Fitting a nanobody to an avian ubiquitin-like domain

How do you cover a protein surface where greasy and aromatic side chains lie among charged and polar ones? Oily groups gain from being buried, but polar groups give up water when covered and need partners in return. That is the problem posed by a patch of strands and loops on this target, a ubiquitin-like domain-containing protein from birds (Neognathae).

The target sequence is: MQFNVFIKTLFGKTFVIPVSLDTSVRELKAKLNAQDPSLLPEMGRLIYGSKQLEDDQTLRYYRVKPESSLYHLRRCK

The binder, a 118-residue nanobody, starts as: QVQLVQSGGGLVQAGGSLRLSCAASVRISSISLMGWYRQAPGKQRELVADIFSDGTTNYADSGKGRFTISRDNAKNTVYLQMNRLKPEDTAVYYCHAITDSGPDLNAWGQGTQVTVSS

Co-folded model of the target and the binder:
Amino acid sequence: MQFNVFIKTLFGKTFVIPVSLDTSVRELKAKLNAQDPSLLPEMGRLIYGSKQLEDDQTLRYYRVKPESSLYHLRRCK
Amino acid sequence: QVQLVQSGGGLVQAGGSLRLSCAASVRISSISLMGWYRQAPGKQRELVADIFSDGTTNYADSGKGRFTISRDNAKNTVYLQMNRLKPEDTAVYYCHAITDSGPDLNAWGQGTQVTVSS
């Protein structure tokens, strides 16, 4: 079923994104990019708890809870 | 809330080295991600390097090969070793930590000035 997660940037901006446990991290990054085109999926990292989320995994794999927060960080290149 | 206290920094000639230190108010083994950002006048704060609790490191291209992030759990401190400094490295450097609990998921140090003269 759908629920919201909060994607926070380091400088105070917060995005509210509807997802499900079957949403992939890749899809989550695409949803974020749809709300802010400057947040290119290939240039970002998502952090949940102590883990950097991998594109091919689902939110179920990371046991992401409804209404929880994730950090969006710029990928180091 | 995690408190981060920075030390190090200062004025150095191009080609020189500095080591920045960041001591945490909680054990750093329990902090998910710690790192260093920098901000030059008129620019946005940018990532320099970070290190996960498992020791995995990431470096921005601007300092790759010259900068090393490390951690010392016994001293509860994360370091940024900066070698072969360039005037372009002049900025305020900020320590950063991400915790996975509480209302404040992100903590910043007070900042330290690094100035590299030609």

Residues are numbered sequentially along each chain, without an antibody numbering scheme. Swaps are always in the binder, and target residues are identified as such. Every structure and binding effect here is computed, not measured. Each variant is made from the best design so far, called the working design, and compared with it.

The starting nanobody has no reliable modelled pose, so its residues have no contacts to cite. Were it to carry D50E+D100S+S101N, in CDR2 and CDR3, how would it fare? Likely better, and this variant becomes the working design. A pose emerges in which E50 forms a salt bridge with the target's R45, S100 grazes the target's G49, and N101 has no steady partner. Glutamate's extra reach may help, as may removing a charge at 100, but the three swaps share the credit.

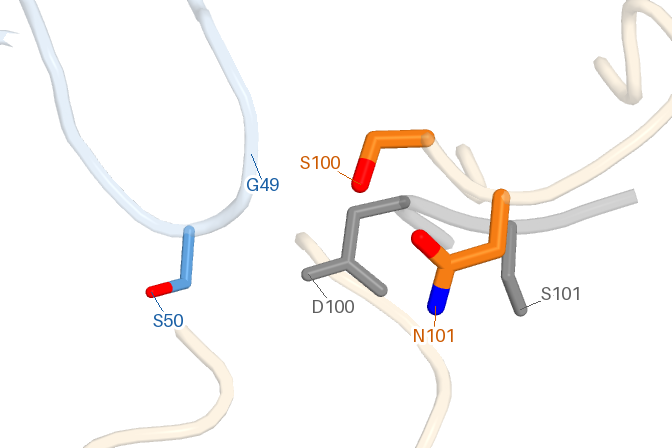
D100S and S101N near the target's G49 and S50, with old side chains gray, new ones orange and target residues blue. Dashes in these pictures mark polar contacts in a single prediction; some don't hold up in repeat predictions, and the text doesn't count them.

In CDR1, L33 brushes the target's I47 and L73, while S100 lies by the target's G49. How would binding shift with L33F+S100A? It is predicted to weaken sharply. The model no longer places the binder with confidence. A phenyl ring may crowd the hydrophobic patch, and alanine lacks serine's hydroxyl, so either swap could be responsible.

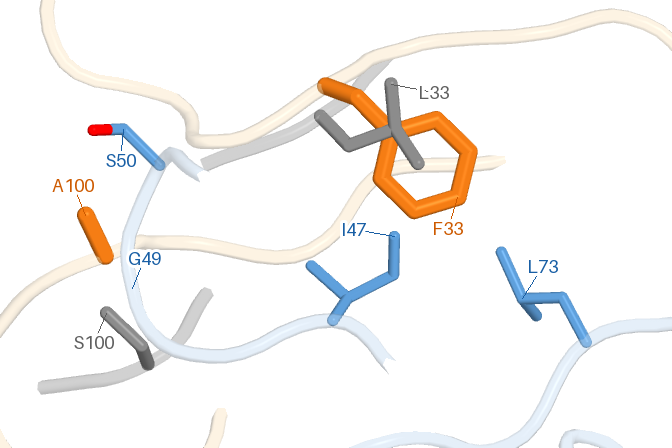
S100A and L33F with the target's I47, G49, S50 and L73.

CDR3's D104 rests against the target's K8, forms a salt bridge with it and hydrogen-bonds to the target's Y71. Which way does binding move for L33I+D104V, which also alters the leucine beside the target's I47 and L73? Downward, by prediction. No dependable pose remains. Valine can make neither of aspartate's polar bonds, though the swap at 33 may also contribute.

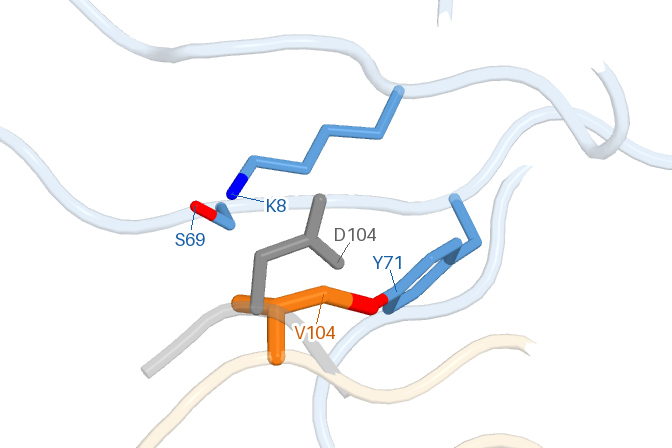
D104V with the target's K8, S69 and Y71.

T99, also in CDR3, only skims the target's Y71. Does T99Y make the binder stick better? No, predicted binding stays roughly where it was, and T99 is kept. The tyrosine makes equally faint contact. Elsewhere, the binder's D61 gains a backbone-to-backbone hydrogen bond with the target's K77, while D104 loses its bond to the target's Y71. The larger ring seems to find little to cover.

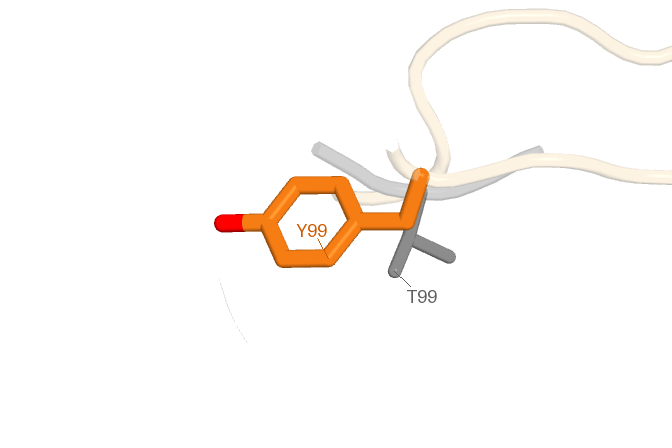
T99Y, with no target residue close enough to draw.

CDR2's N58 leans on the target's C76, and S100 still grazes the target's G49. Were the binder to carry N58H+S100D, how would it fare? Likely far worse. Its placement becomes uncertain. Restoring the original aspartate may put a charge where it has no partner, but histidine's bulk at 58 could also be to blame.

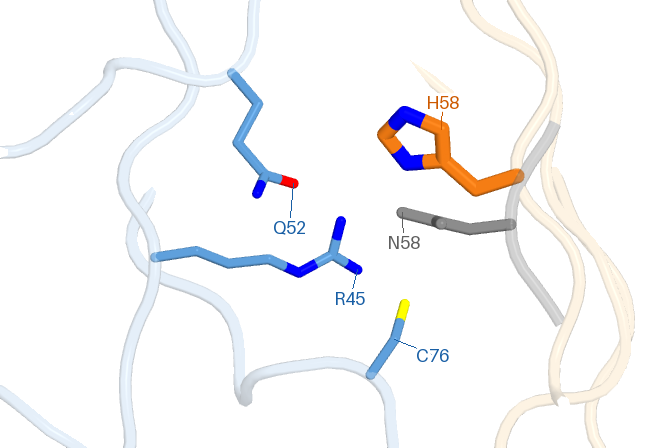
N58H with the target's R45, Q52 and C76.

S53 in CDR2 and S100 lightly touch the target's S50 and G49, respectively, and L105 in CDR3 makes a backbone hydrogen bond to the target's Y71. How would binding shift with S53F+S100H+L105T? It would probably weaken. There is no trustworthy pose to inspect. Two small serines become rings beside a target loop, so crowding is plausible, although threonine might also alter CDR3's shape.

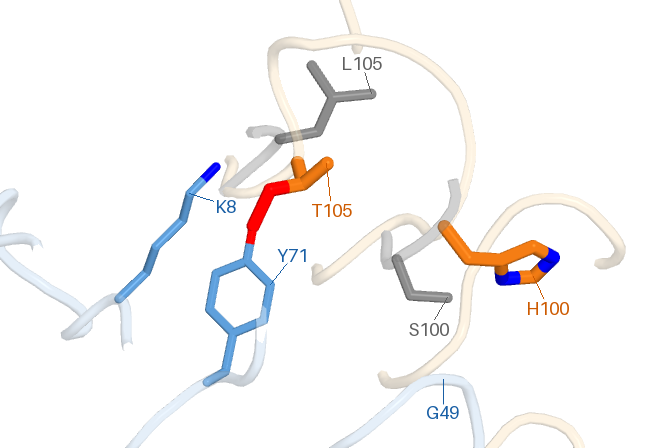
L105T and S100H with the target's K8, G49 and Y71.

What about L33I alone, at the leucine that brushes the target's I47 and L73? Predicted binding moves downward. The pose again becomes unreliable. The two residues are equal in size and similarly greasy, so shape is the likely cause: isoleucine branches nearer the backbone. This swap could by itself account for the decline with L33I+D104V, leaving the cost of valine unknown.

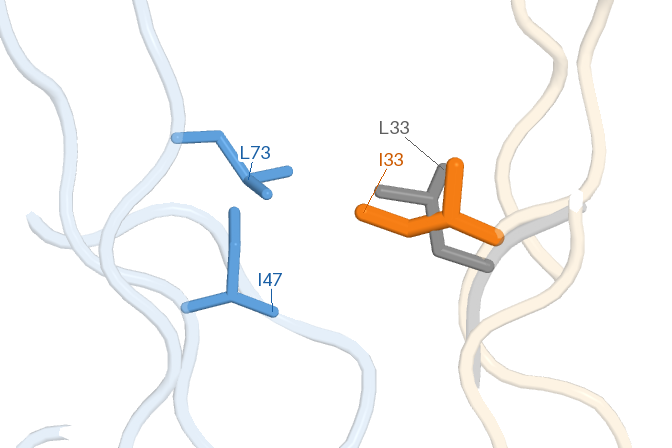
L33I with the target's I47 and L73.

CDR3's I98 sits against the target's Y71 and L73, while D104 bonds with the target's K8 and Y71. Does I98L+D104E make the binder stick better? Yes, predicted binding improves, and both swaps join the working design. L98 keeps the same partners. E104 preserves both polar bonds and also presses against the target's Y71, as S100 now does, although L105 loses its backbone bond. A closer fit around that tyrosine may explain the gain, which cannot be assigned to either swap alone.

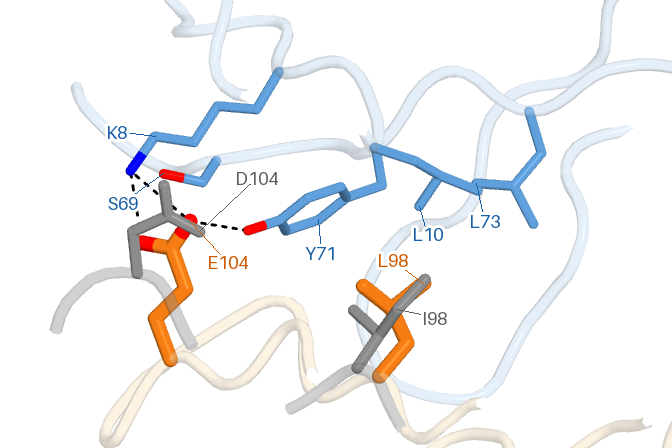
D104E and I98L with the target's K8, L10, S69, Y71 and L73.

In this working design, N58 lightly touches the target's R45, Q52 and C76. S100 hydrogen-bonds to the backbone of the target's G49 and rests on the target's Y71. How would N58Y+S100V fare? Likely far worse. Y58 only skims the target's Q52 and C76, V100 packs against the target's I47, L70 and Y71, and S53 gains a hydrogen bond to the target's S50. Valine cannot replace serine's hydroxyl bond, which may matter more than the added packing, though Y58 may share the blame.

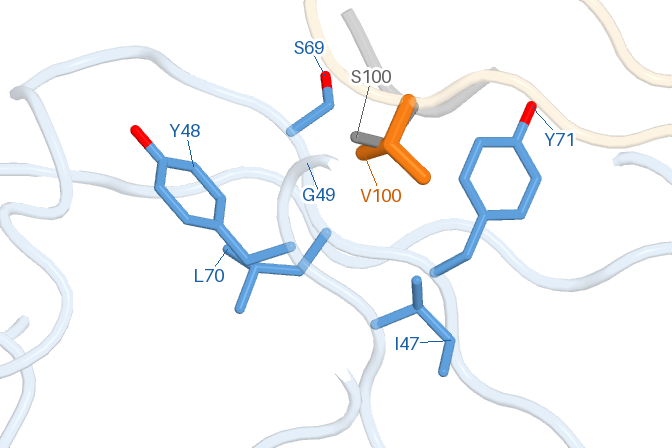
S100V with the target's I47, Y48, G49, S69, L70 and Y71.

CDR2's F52 lies against the target's I47. How would binding shift with F52T? It is expected to weaken. Threonine makes no lasting contact with the target, probably because it is too short to cover the greasy surface that the ring reached.

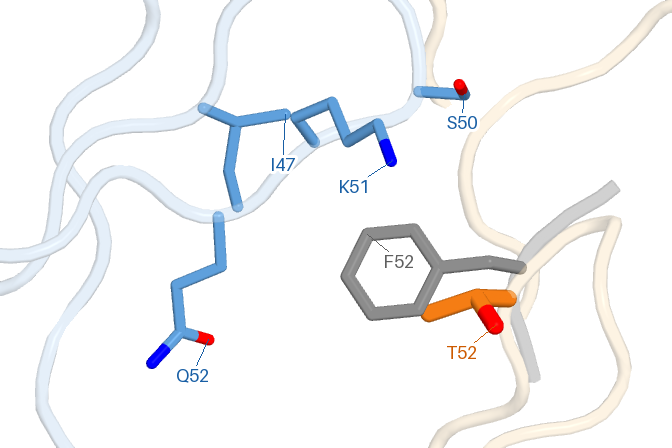
F52T with the target's I47, S50, K51 and Q52.

L33 now packs against the target's I47, while E50 and E104 pair with the target's R45 and K8, respectively. Which way does binding move for L33E+E50R+E104D? Steeply downward, in the prediction. No clear pose survives. Arginine at 50 would face another positive charge, glutamate at 33 would meet an oily surface, and the acid at 104 is shortened. Their separate costs are unknown.

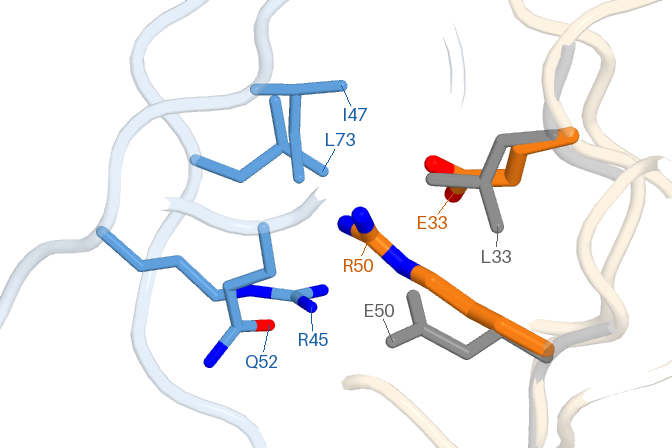
E50R and L33E, laid onto the working design's pose, with the target's R45, I47, Q52 and L73.

L98 covers the target's Y71 and L73. Nearby in CDR3, N106 hydrogen-bonds to the backbone of the target's L10 and rests on the target's Y71. Does L98N+N106L make the binder stick better? No, predicted binding is much worse. The model cannot settle on a placement. Exchanging these residues probably puts an amide where grease is needed and removes a side chain able to bond with backbone.

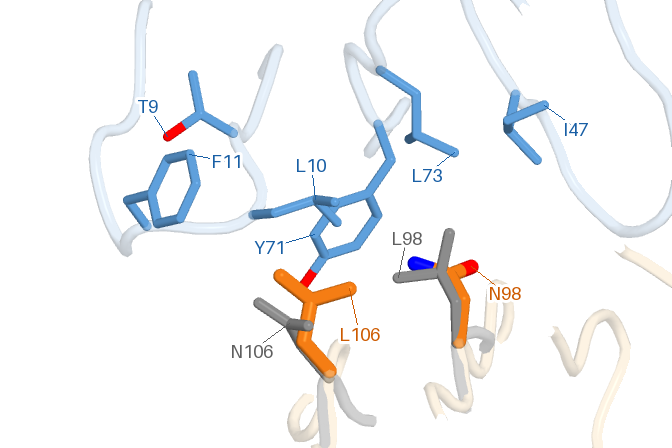
N106L and L98N, laid onto the working design's pose, with the target's T9, L10, F11, I47, Y71 and L73.

N101 now hydrogen-bonds to the backbone of the target's S69, and L33 sits against the target's I47. Were the binder to carry L33F+N101Q, how would it fare? Likely far worse. The pose is again in doubt. Both variants containing L33F decline sharply, which casts suspicion on the ring, but glutamine's extra length could also misplace the amide at 101.

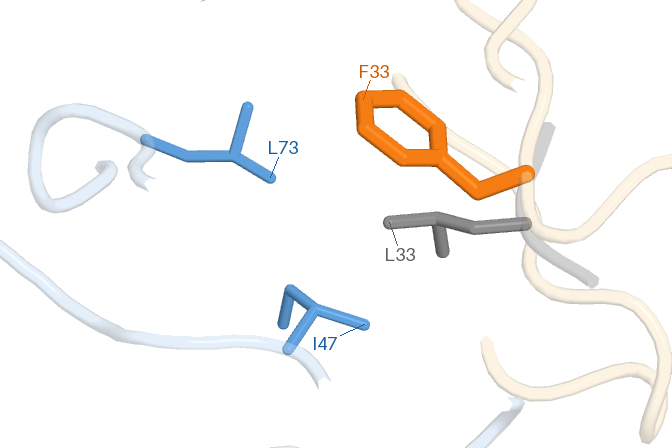
L33F with the target's I47 and L73.

Neither CDR2's D54 nor CDR3's L105 has a steady target contact at this stage. How would binding shift with D54S+L105I? It would probably strengthen, and both swaps are carried forward. The new residues have no steady partners either, so contacts do not explain the gain. An effect on loop shape is one possibility.

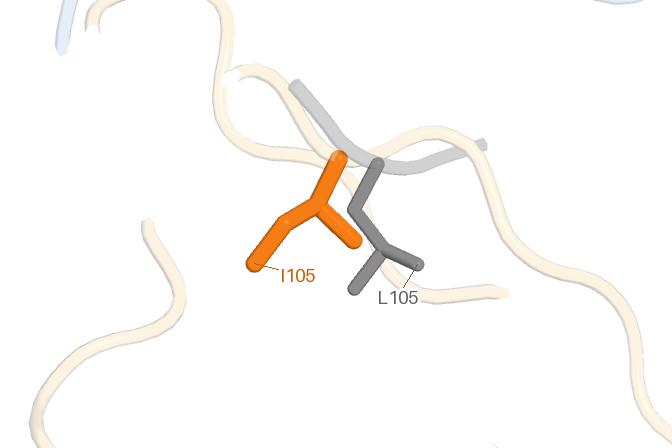
L105I, with no target residue close enough to draw.

F52 rests against the target's I47 and S50, while S100 bonds to the backbone of the target's G49 and touches the target's Y71. Which way does binding move for F52Y+S100L? Far downward, according to the model. No convincing pose is found. Leucine adds bulk and removes the hydroxyl at 100, while tyrosine adds one at 52 that may fit poorly. Every replacement of S100 has accompanied a predicted decline, though always alongside another swap.

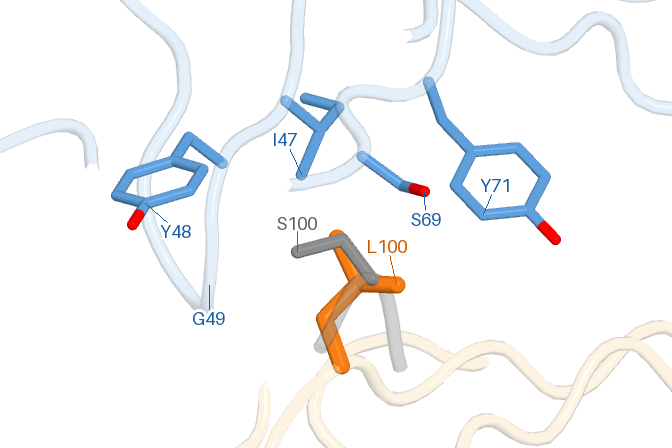
S100L with the target's I47, Y48, G49, S69 and Y71.

CDR1's S32 also bonds to the backbone of the target's G49 and nestles against the target's S50, while CDR2's Y59 grazes the target's C76. Does S32Q+Y59D make the binder stick better? No, it is predicted to bind much worse. The binder loses its defined placement. Glutamine may be too long for serine's spot, and losing the ring at 59 could unsettle the nanobody itself.

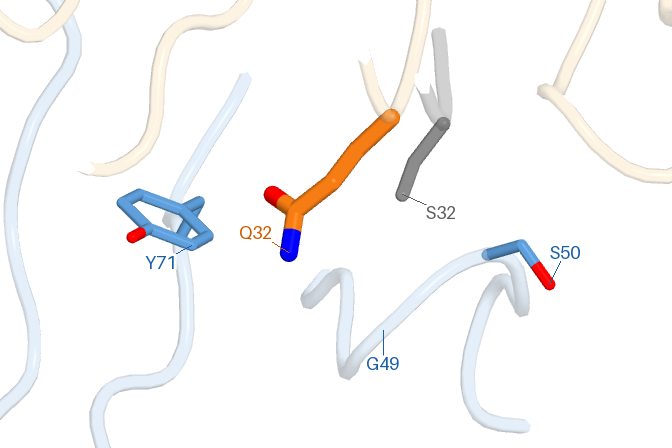
S32Q with the target's G49, S50 and Y71.

G102 in CDR3 has no steady target contact. Were the binder to carry G102N, how would it fare? Likely better, and the swap enters the working design. N102 has no steady partner either, but its neighbor N101 now packs against the target's S69. Replacing a flexible glycine may steady the loop, an indirect effect that the contacts can only suggest.

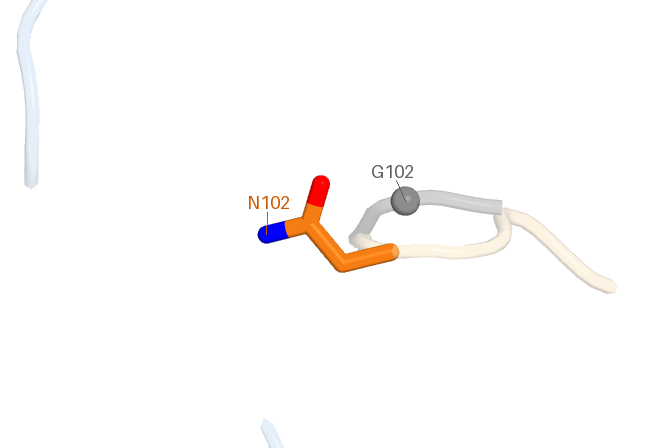
G102N, with no target residue close enough to draw.

That variant is the best overall. It carries D50E+D54S+I98L+D100S+S101N+G102N+D104E+L105I, has a confidently modelled interface, and is predicted to bind far better than the starting nanobody.

Its sequence is: QVQLVQSGGGLVQAGGSLRLSCAASVRISSISLMGWYRQAPGKQRELVAEIFSSGTTNYADSGKGRFTISRDNAKNTVYLQMNRLKPEDTAVYYCHALTSNNPEINAWGQGTQVTVSS

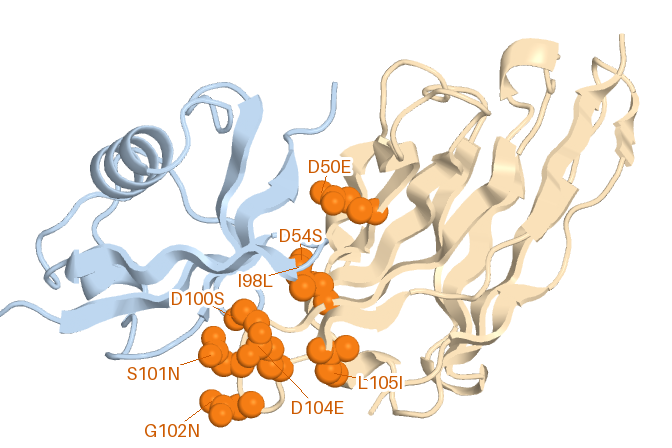
The whole final complex, with the target pale blue, the binder pale orange and side chains that differ from the start as orange spheres.

So what does this target want? The predictions favor hydrophobic cover for its I47, L10, Y71 and L73. The binder's L98 reaches all four, and F52 adds a ring against the target's I47. Leucine is preferred at binder position 33, even without a steady contact in the final model. The nanobody's framework extends the cover: its Y37, R45 and W108 meet the target's L10 or F11, and its L47 and D61 meet the target's C76 and K77, though none of these binder positions was varied.

Around that core, the predictions favor glutamates at binder positions 50 and 104, facing the target's R45 and K8. They also favor compact polar residues that bond to the target's backbone: serines at 32 and 100 for its G49, and asparagines at 101 and 106 for its S69 and L10. The binder's N58 stays against the target's C76, and N102 appears to help indirectly.

The predictions argue most directly against isoleucine at binder position 33 and against shrinking the ring at 52 to threonine. With less certainty, since those swaps came in groups, they discourage bulk at 32, 33, 58 and 100, polar groups on the greasy patch, and a positive charge facing the target's R45.